Scientist: The target is 3-isopropylmalate dehydratase from Bacteroidota: MYVRDLNGQQIEVTNLDQAIKQTGLFKEYSHKDESFSEFDKKQKAYWADMYEKLVALKERLSPH

The starting nanobody, numbered sequentially along its chain, is: QVQLQESGGGLVQPGGSLRLSCTASESILNFYSMGWYRQISGKERELVARIIIESGKLDYSDSVKGRFTITRDNTKNTVYLQMNSLKRGDTAVYYCNAQKRRFGLTSHIWGQGTQVTVSS

Predicted complex (target, then binder):
Amino acid sequence: MYVRDLNGQQIEVTNLDQAIKQTGLFKEYSHKDESFSEFDKKQKAYWADMYEKLVALKERLSPH
Amino acid sequence: QVQLQESGGGLVQPGGSLRLSCTASESILNFYSMGWYRQISGKERELVARIIIESGKLDYSDSVKGRFTITRDNTKNTVYLQMNSLKRGDTAVYYCNAQKRRFGLTSHIWGQGTQVTVSS
């Protein structure tokens, strides 16, 4: 199973439920510093996009 | 971005030997696996040899068992493929590959490839 990330790279999904759980956590992470770096903004967007794609994949694979 | 650089390819006669090297831009201890694939002209890319980094487990394709040996040097972030008893059928572009695993996701990192030609 593969999904394409925000950078256009094909990423293999080796454990879908674990990936959903972890990306769901990563997309919400913020540093306590009152200002966000550009790196933090990019990482948050990356994991939010990945999360949505993984959830959509799980819905398509559901037998129900 | 992780980068892989291959070297050591070239022209060799049947029965000869070559040693390929692949150096990573970061510690190979960060990878799940590292190894070599090859693409024979007109065919799909196929696994040649792989090290599972944490366990040290080695995987070889049946076509190279007993002739090729994969090794590593963690201090140089490098893996090697010693290719002995080379045959014309080993002619291919050889690609270094590394895998990173993150929480149910696996990314594949590829080198640009190095040509190995076995011909008299």

Colleague: All structures and binding outcomes here are computed predictions, with no measurements behind them.

Scientist: Are the binder substitutions p.Arg102Tyr, p.Phe103Tyr and p.Ser107Asn, all in its CDR3 loop, likely to strengthen binding?

Colleague: Arg102 rests on target Trp47, and Ser107 grazes target Gln9 and Ile11. Phe103 lies against target Gln22 and Phe26, its backbone hydrogen-bonded to target Ala19. No, they probably weaken binding. The variant finds no reliable docking position, perhaps because the added hydroxyl at 103 suits that aromatic contact poorly.

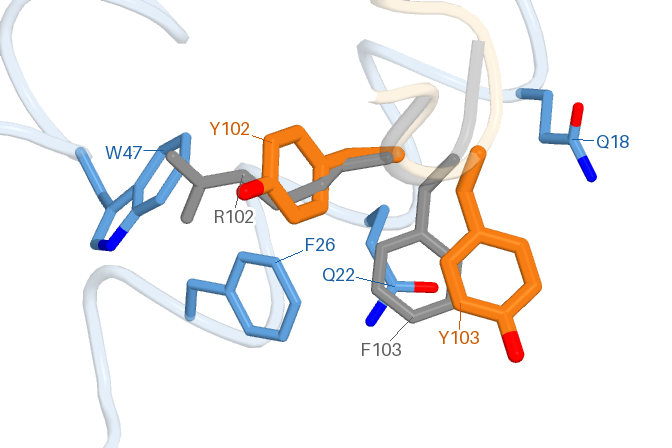
Substitutions p.Phe103Tyr and p.Arg102Tyr are shown with old side chains gray, new ones orange, and target Gln22, Phe26 and Trp47 blue. Here and below, any dashes link polar atoms that lie close in one sampled model; only those that persist from model to model count as bonds in the text.

Scientist: Does the variant with p.Gly104Lys and p.Leu105His retain less affinity than the current lead, our starting design?

Colleague: Gly104 hydrogen-bonds through its backbone to target Thr14 and Asn15, while Leu105 sits among target Ile11, Val13, Ala19, Met50 and Leu54. Yes, it is predicted to retain less. No convincing complex emerges, and polar histidine may be ill suited to that hydrophobic pocket.

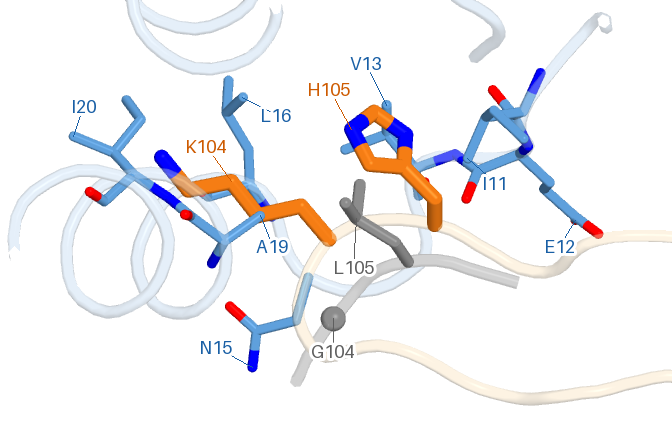
Substitutions p.Leu105His and p.Gly104Lys are overlaid on the earlier pose, with target Ile11, Val13 and Asn15.

Scientist: Is the version with p.Arg102Gln and p.Leu105Pro a better binder than the current lead?

Colleague: Arg102 touches target Trp47, and Leu105 fills the target's pocket. No, it's predicted to be poorer. Its placement is uncertain, but proline would shorten the side chain at 105 and constrain the backbone.

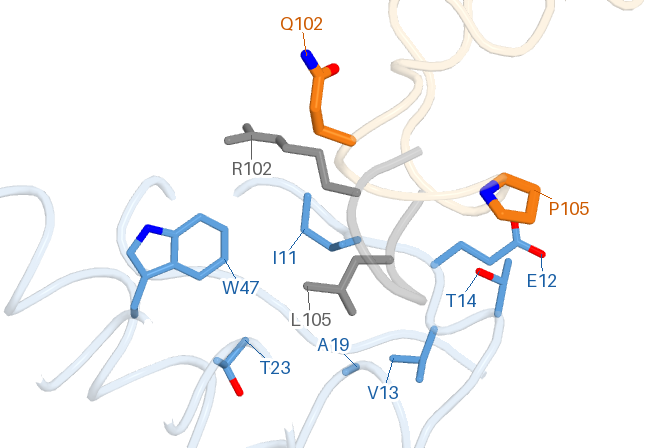
Substitutions p.Leu105Pro and p.Arg102Gln are overlaid on the earlier pose, with target Ile11, Val13 and Trp47.

Scientist: Are p.Leu105Arg and p.His108Leu likely to strengthen binding?

Colleague: The binder's Leu105 occupies the pocket, and His108 hydrogen-bonds to target Glu12 and, through its backbone, Gln9. No, they probably weaken it. There is no dependable pose. Burying a charge and removing histidine's polar ring could both be costly.

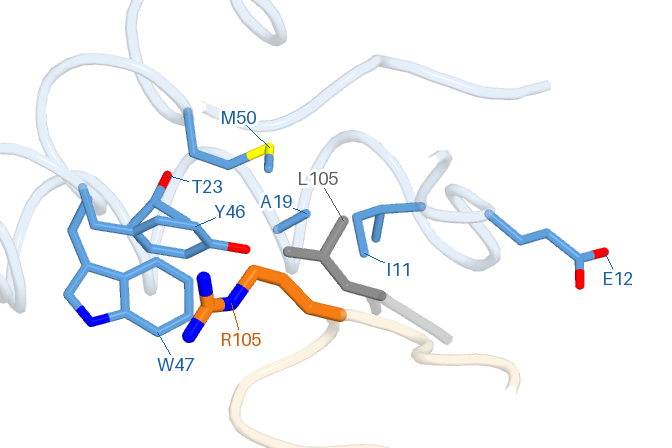
Substitution p.Leu105Arg is overlaid on the earlier pose, with target Ile11, Trp47 and Met50.

Scientist: Does the variant with p.Ser33Ala and p.Gly104His retain less affinity than the current lead?

Colleague: Ser33, in CDR1, has no steady target contact, and Gly104 bonds to target Thr14 and Asn15. No, it holds far more predicted affinity and becomes the current lead. His104 keeps the bonding to target Thr14 and leans on Asn15 and Gln18. Meanwhile, Arg102 gains target Phe26, and Phe103 gains target Thr23 and Trp47. Replacing flexible glycine may steady the loop, though its effect can't be separated from the CDR1 substitution.

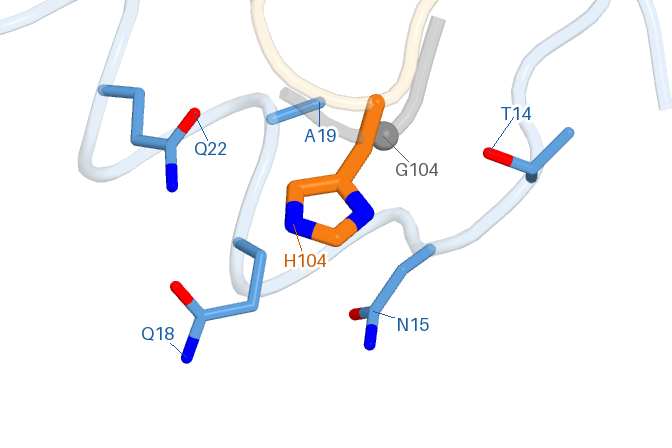
Substitution p.Gly104His appears with target Thr14, Asn15 and Gln18.

Scientist: Is the version adding p.Arg102Phe, p.Thr106Ile and p.Ser107Ala a better binder?

Colleague: In the current lead, Arg102 touches target Phe26, Thr106 pairs backbones with target Glu12, and Ser107 skims target Gln9 and Ile11. Yes, it's predicted to be better, and all three carry forward. Phe102 meets target Phe26 and Trp47, Ile106 keeps the pairing while covering target Glu12 and Thr14, and Ala107 rests on target Gln9. The binder's His108 backbone and framework Trp110 gain hydrogen bonds to target Gln10.

Aromatic packing and a closer fit along the target's strand plausibly outweigh the losses: Phe103 leaves target Thr23 and Trp47, and Leu105 leaves target Leu54.

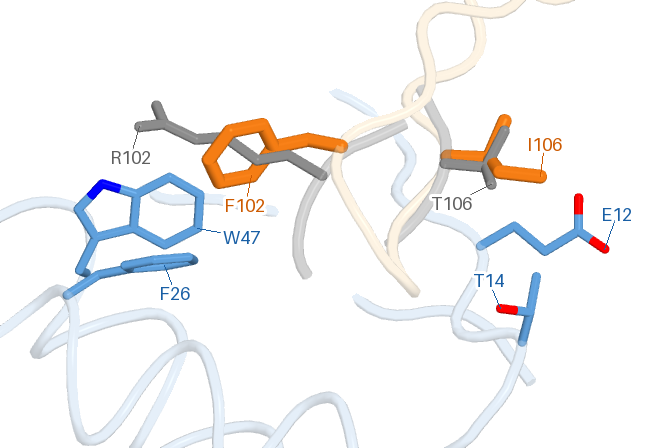
Substitutions p.Thr106Ile and p.Arg102Phe appear with target Glu12, Thr14, Phe26 and Trp47.

Scientist: Are p.Ile52Tyr and p.His104Ala likely to strengthen binding?

Colleague: Ile52, in CDR2, makes no lasting target contact. His104 bonds to target Thr14 and touches Asn15 and Gln18. Yes, likely, and this becomes the current lead. Ala104 stays bonded to target Thr14, adds a backbone hydrogen bond to Gln22, and nestles against Gln18 and Ala19. A methyl group may fit more closely against this target helix. The binder's Tyr52 has no steady contact either, but could contribute indirectly.

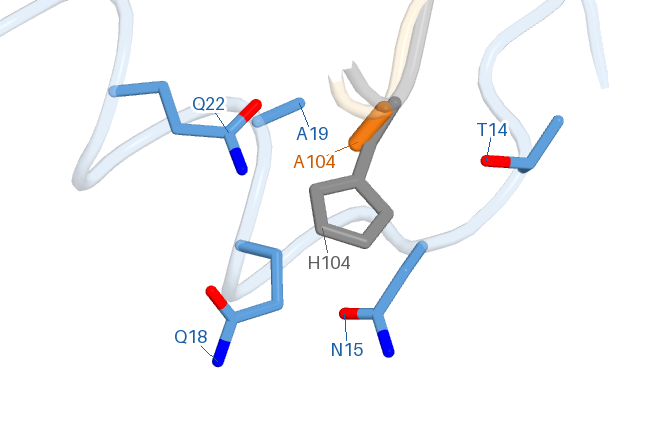
Substitution p.His104Ala appears with target Thr14, Gln18, Ala19 and Gln22.

Scientist: Does the variant with p.Arg101Gln, p.Phe103Thr and p.Ala107Met retain less affinity than the current lead?

Colleague: Arg101, in CDR3, has no consistent target partner. Phe103 contacts target Gln22 and Phe26, and Ala107 contacts target Gln9. Yes, it is predicted to retain far less. Thr103 only brushes target Thr14 and Gln22, Phe102 loses target Phe26 and Trp47, and Ala104 loses its bond to target Gln22. Gains such as Met107 reaching target Ile11 apparently can't replace the aromatic packing.

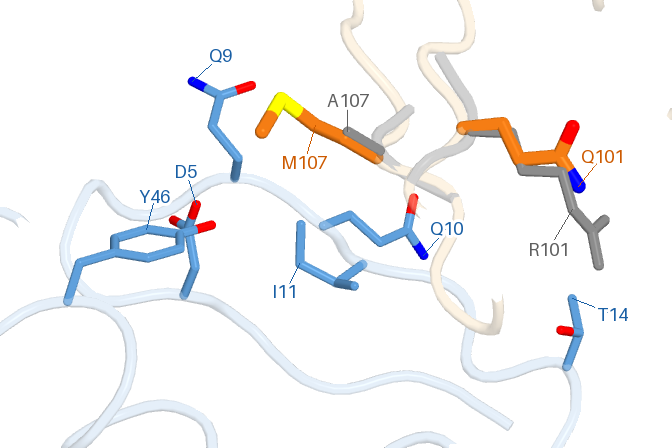
Substitutions p.Ala107Met and p.Arg101Gln appear with target Gln9, Ile11 and Thr14.

Scientist: Is the version with p.Phe103Trp and p.Leu105Val a better binder than the current lead?

Colleague: Phe103 lies on target Gln22 and Phe26, and Leu105 now contacts target Ile11, Val13 and Trp47. No, it's predicted to be much poorer. Trp103 keeps only target Gln22, Val105 keeps only target Ile11, and Phe102 loses target Phe26. Shape seems to matter beyond hydrophobicity, with valine perhaps too short and tryptophan too bulky.

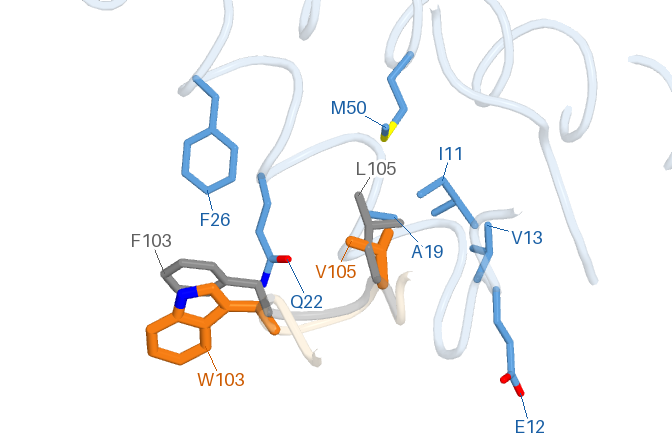
Substitutions p.Leu105Val and p.Phe103Trp appear with target Ile11, Val13, Gln22 and Phe26.

Scientist: Are p.Arg101Lys and p.Ala104Pro likely to strengthen binding?

Colleague: The binder's Arg101 lacks steady contacts, while Ala104 bonds to target Thr14 and Gln22 and touches Gln18 and Ala19. No, they probably weaken it greatly. Pro104 keeps most of those contacts and adds target Asn15, but loses the Gln22 bond. Phe103 shifts from target Gln22 and Phe26 to Gln18, suggesting that proline's rigid ring displaces its neighbour.

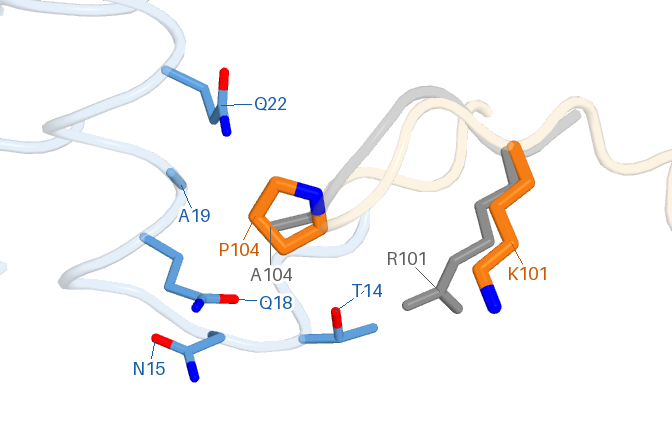
Substitutions p.Ala104Pro and p.Arg101Lys appear with target Thr14, Gln18 and Gln22.

Scientist: Does the variant with p.Arg101Lys and p.Phe103Leu retain less affinity than the current lead?

Colleague: The binder's Arg101 has no regular partner, and Phe103 spans target Gln22 and Phe26. Yes, it is expected to retain less. Leu103 holds target Gln22 but misses Phe26, although Leu105 gains target Ala19. Leucine probably makes only a partial substitute for the aromatic ring.

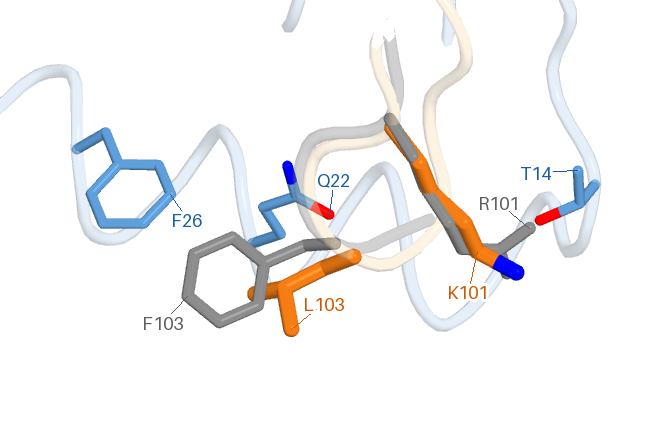
Substitutions p.Phe103Leu and p.Arg101Lys appear with target Thr14, Gln22 and Phe26.

Scientist: Is the version with p.Phe103Tyr and p.Ile106Asn a better binder than the current lead?

Colleague: Phe103 meets target Gln22 and Phe26. Ile106 covers target Glu12 and Thr14, pairing backbones with the former. No, it's predicted to be far poorer. Without a trustworthy pose, I can only infer that added polarity disturbs these packing surfaces.

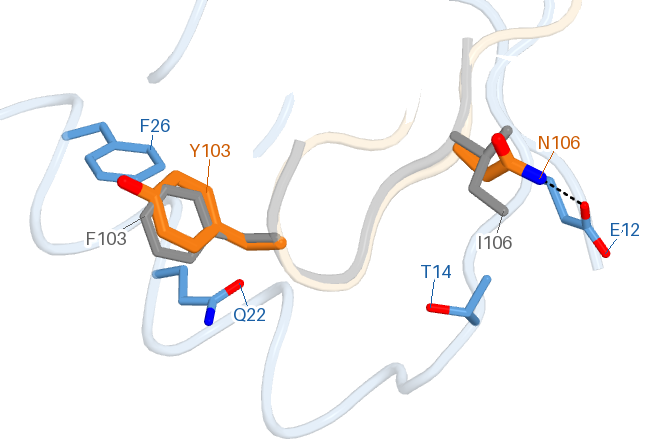
Substitutions p.Ile106Asn and p.Phe103Tyr appear with target Glu12, Thr14, Gln22 and Phe26.

Scientist: Are p.Leu105Tyr and p.Ile109Val likely to strengthen binding?

Colleague: Leu105 sits against target Ile11, Val13 and Trp47, while Ile109, also in CDR3, scarcely reaches target Gln9. No, they probably weaken it sharply. The variant can't be placed reliably. Tyrosine may be too large and polar for the pocket, though the other substitution could contribute.

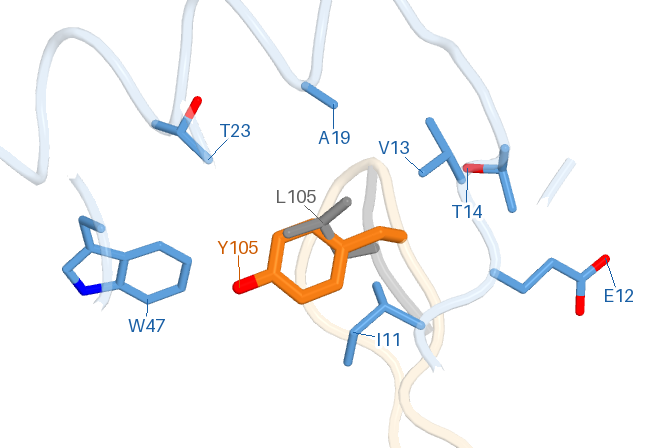
Substitution p.Leu105Tyr appears with target Ile11, Val13 and Trp47.

Scientist: Does the variant with p.Arg101Tyr and p.Ile106Asn retain less affinity than the current lead?

Colleague: The binder's Arg101 makes no stable contact, and Ile106 lies along target Glu12 and Thr14. Yes, its predicted affinity is far lower, and no clear pose emerges. Asparagine at 106 again accompanies a large drop, which suggests lost nonpolar packing, although neither variant isolates it.

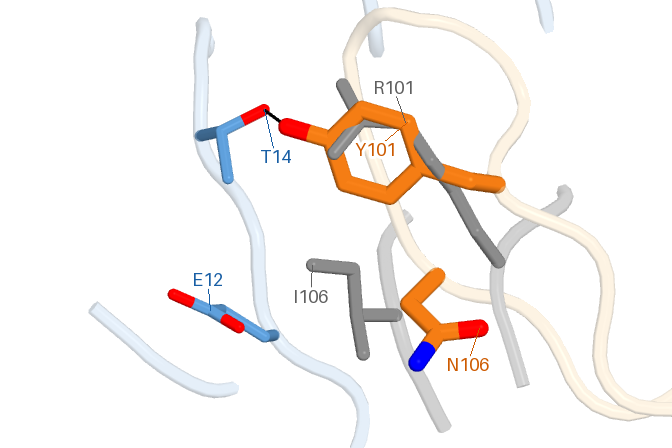
Substitutions p.Ile106Asn and p.Arg101Tyr appear with target Glu12 and Thr14.

Scientist: Is the version with p.Arg101Leu, p.Ala104Leu and p.Ile106Tyr a better binder than the current lead?

Colleague: The binder's Arg101 has no fixed partner, Ala104 tucks against target Gln18 and Ala19, and Ile106 against target Glu12 and Thr14. No, it's expected to be much poorer. Its docking is unresolved, so contacts can't explain this, though leucine and tyrosine may be awkward shapes at 104 and 106.

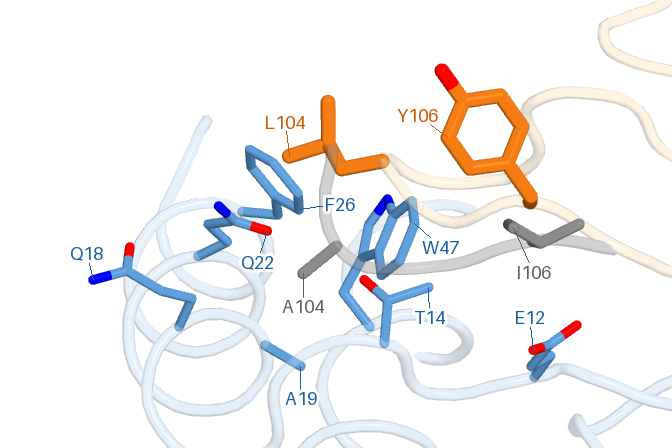
Substitutions p.Ala104Leu and p.Ile106Tyr are overlaid on the earlier pose, with target Glu12, Thr14, Gln18 and Ala19.

Scientist: Are p.Arg101Ile and p.Leu105Met likely to strengthen binding?

Colleague: The binder's Arg101 touches nothing steadily on the target, while Leu105 meets target Ile11, Val13 and Trp47. No, they probably weaken it greatly. Met105 keeps target Ile11 and Trp47 and trades Val13 for Ala19 and Thr23, while Ala104 gains target Asn15. These contacts don't explain so large a drop. Methionine's flexibility or the loss of arginine might matter.

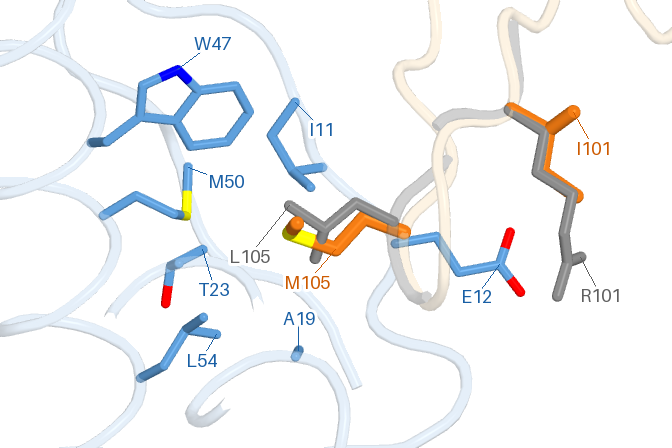
Substitutions p.Leu105Met and p.Arg101Ile appear with target Ile11, Ala19, Thr23 and Trp47.

Scientist: Does the variant with p.Phe103Leu and p.Leu105Pro retain less affinity than the current lead?

Colleague: Phe103 rests on target Gln22 and Phe26, and Leu105 fills the target's pocket. Yes, it is predicted to retain far less. No credible complex forms, plausibly because the aromatic ring and the pocket anchor go together.

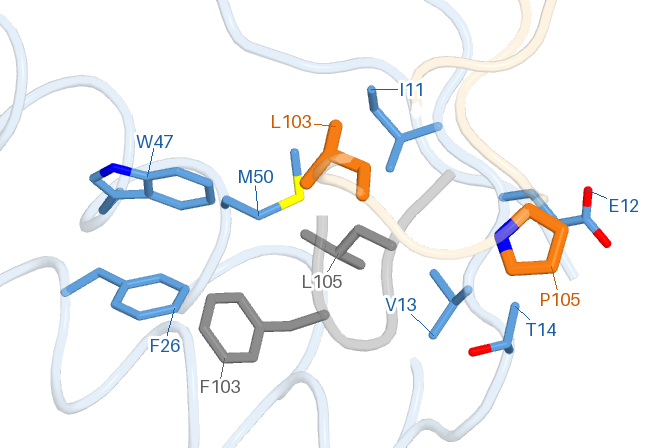
Substitutions p.Leu105Pro and p.Phe103Leu are overlaid on the earlier pose, with target Ile11, Val13, Phe26 and Trp47.

Scientist: Which design is best overall?

Colleague: The current lead, predicted to bind far better than the start. It carries p.Ser33Ala, p.Ile52Tyr, p.Arg102Phe, p.Gly104Ala, p.Thr106Ile and p.Ser107Ala: QVQLQESGGGLVQPGGSLRLSCTASESILNFYAMGWYRQISGKERELVARIYIESGKLDYSDSVKGRFTITRDNTKNTVYLQMNSLKRGDTAVYYCNAQKRFFALIAHIWGQGTQVTVSS

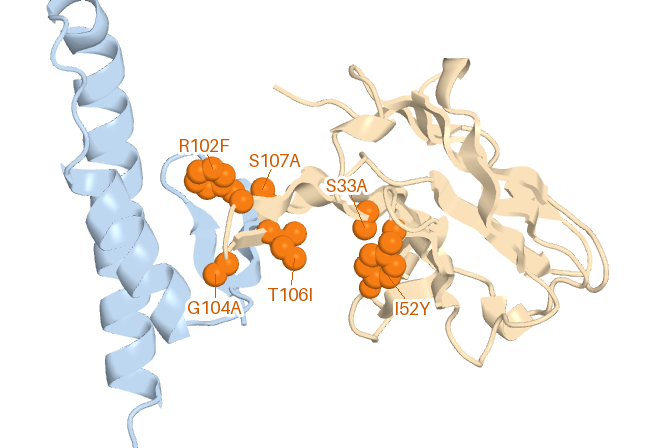
The final complex shows the target pale blue, the binder pale orange, and side chains differing from the start as orange spheres.

Scientist: What does this target want from a binder?

Colleague: The predictions favor an interface carried by CDR3. They favor phenylalanines at 102 and 103 against target Gln22, Phe26 and Trp47, alanine at 104 beside the target helix, with histidine also accommodated, and leucine at 105 among target Ile11, Val13 and Trp47. Along the target's strand, they favor nonpolar Ile106 and small Ala107 on the binder, with Ile106 and His108 pairing backbones with target Glu12 and Gln10. The binder's His108 also touches target Tyr2 and bonds to Glu12, and its Trp110 bonds to target Gln10.

Because substitutions come in groups, individual preferences remain inferences. Every variant replacing the binder's Arg101 fares worse, but each also alters a contact residue. The predictions argue most consistently against replacing Phe103 or Leu105, even with similar side chains, and also against proline at 104 or 105 and asparagine at 106.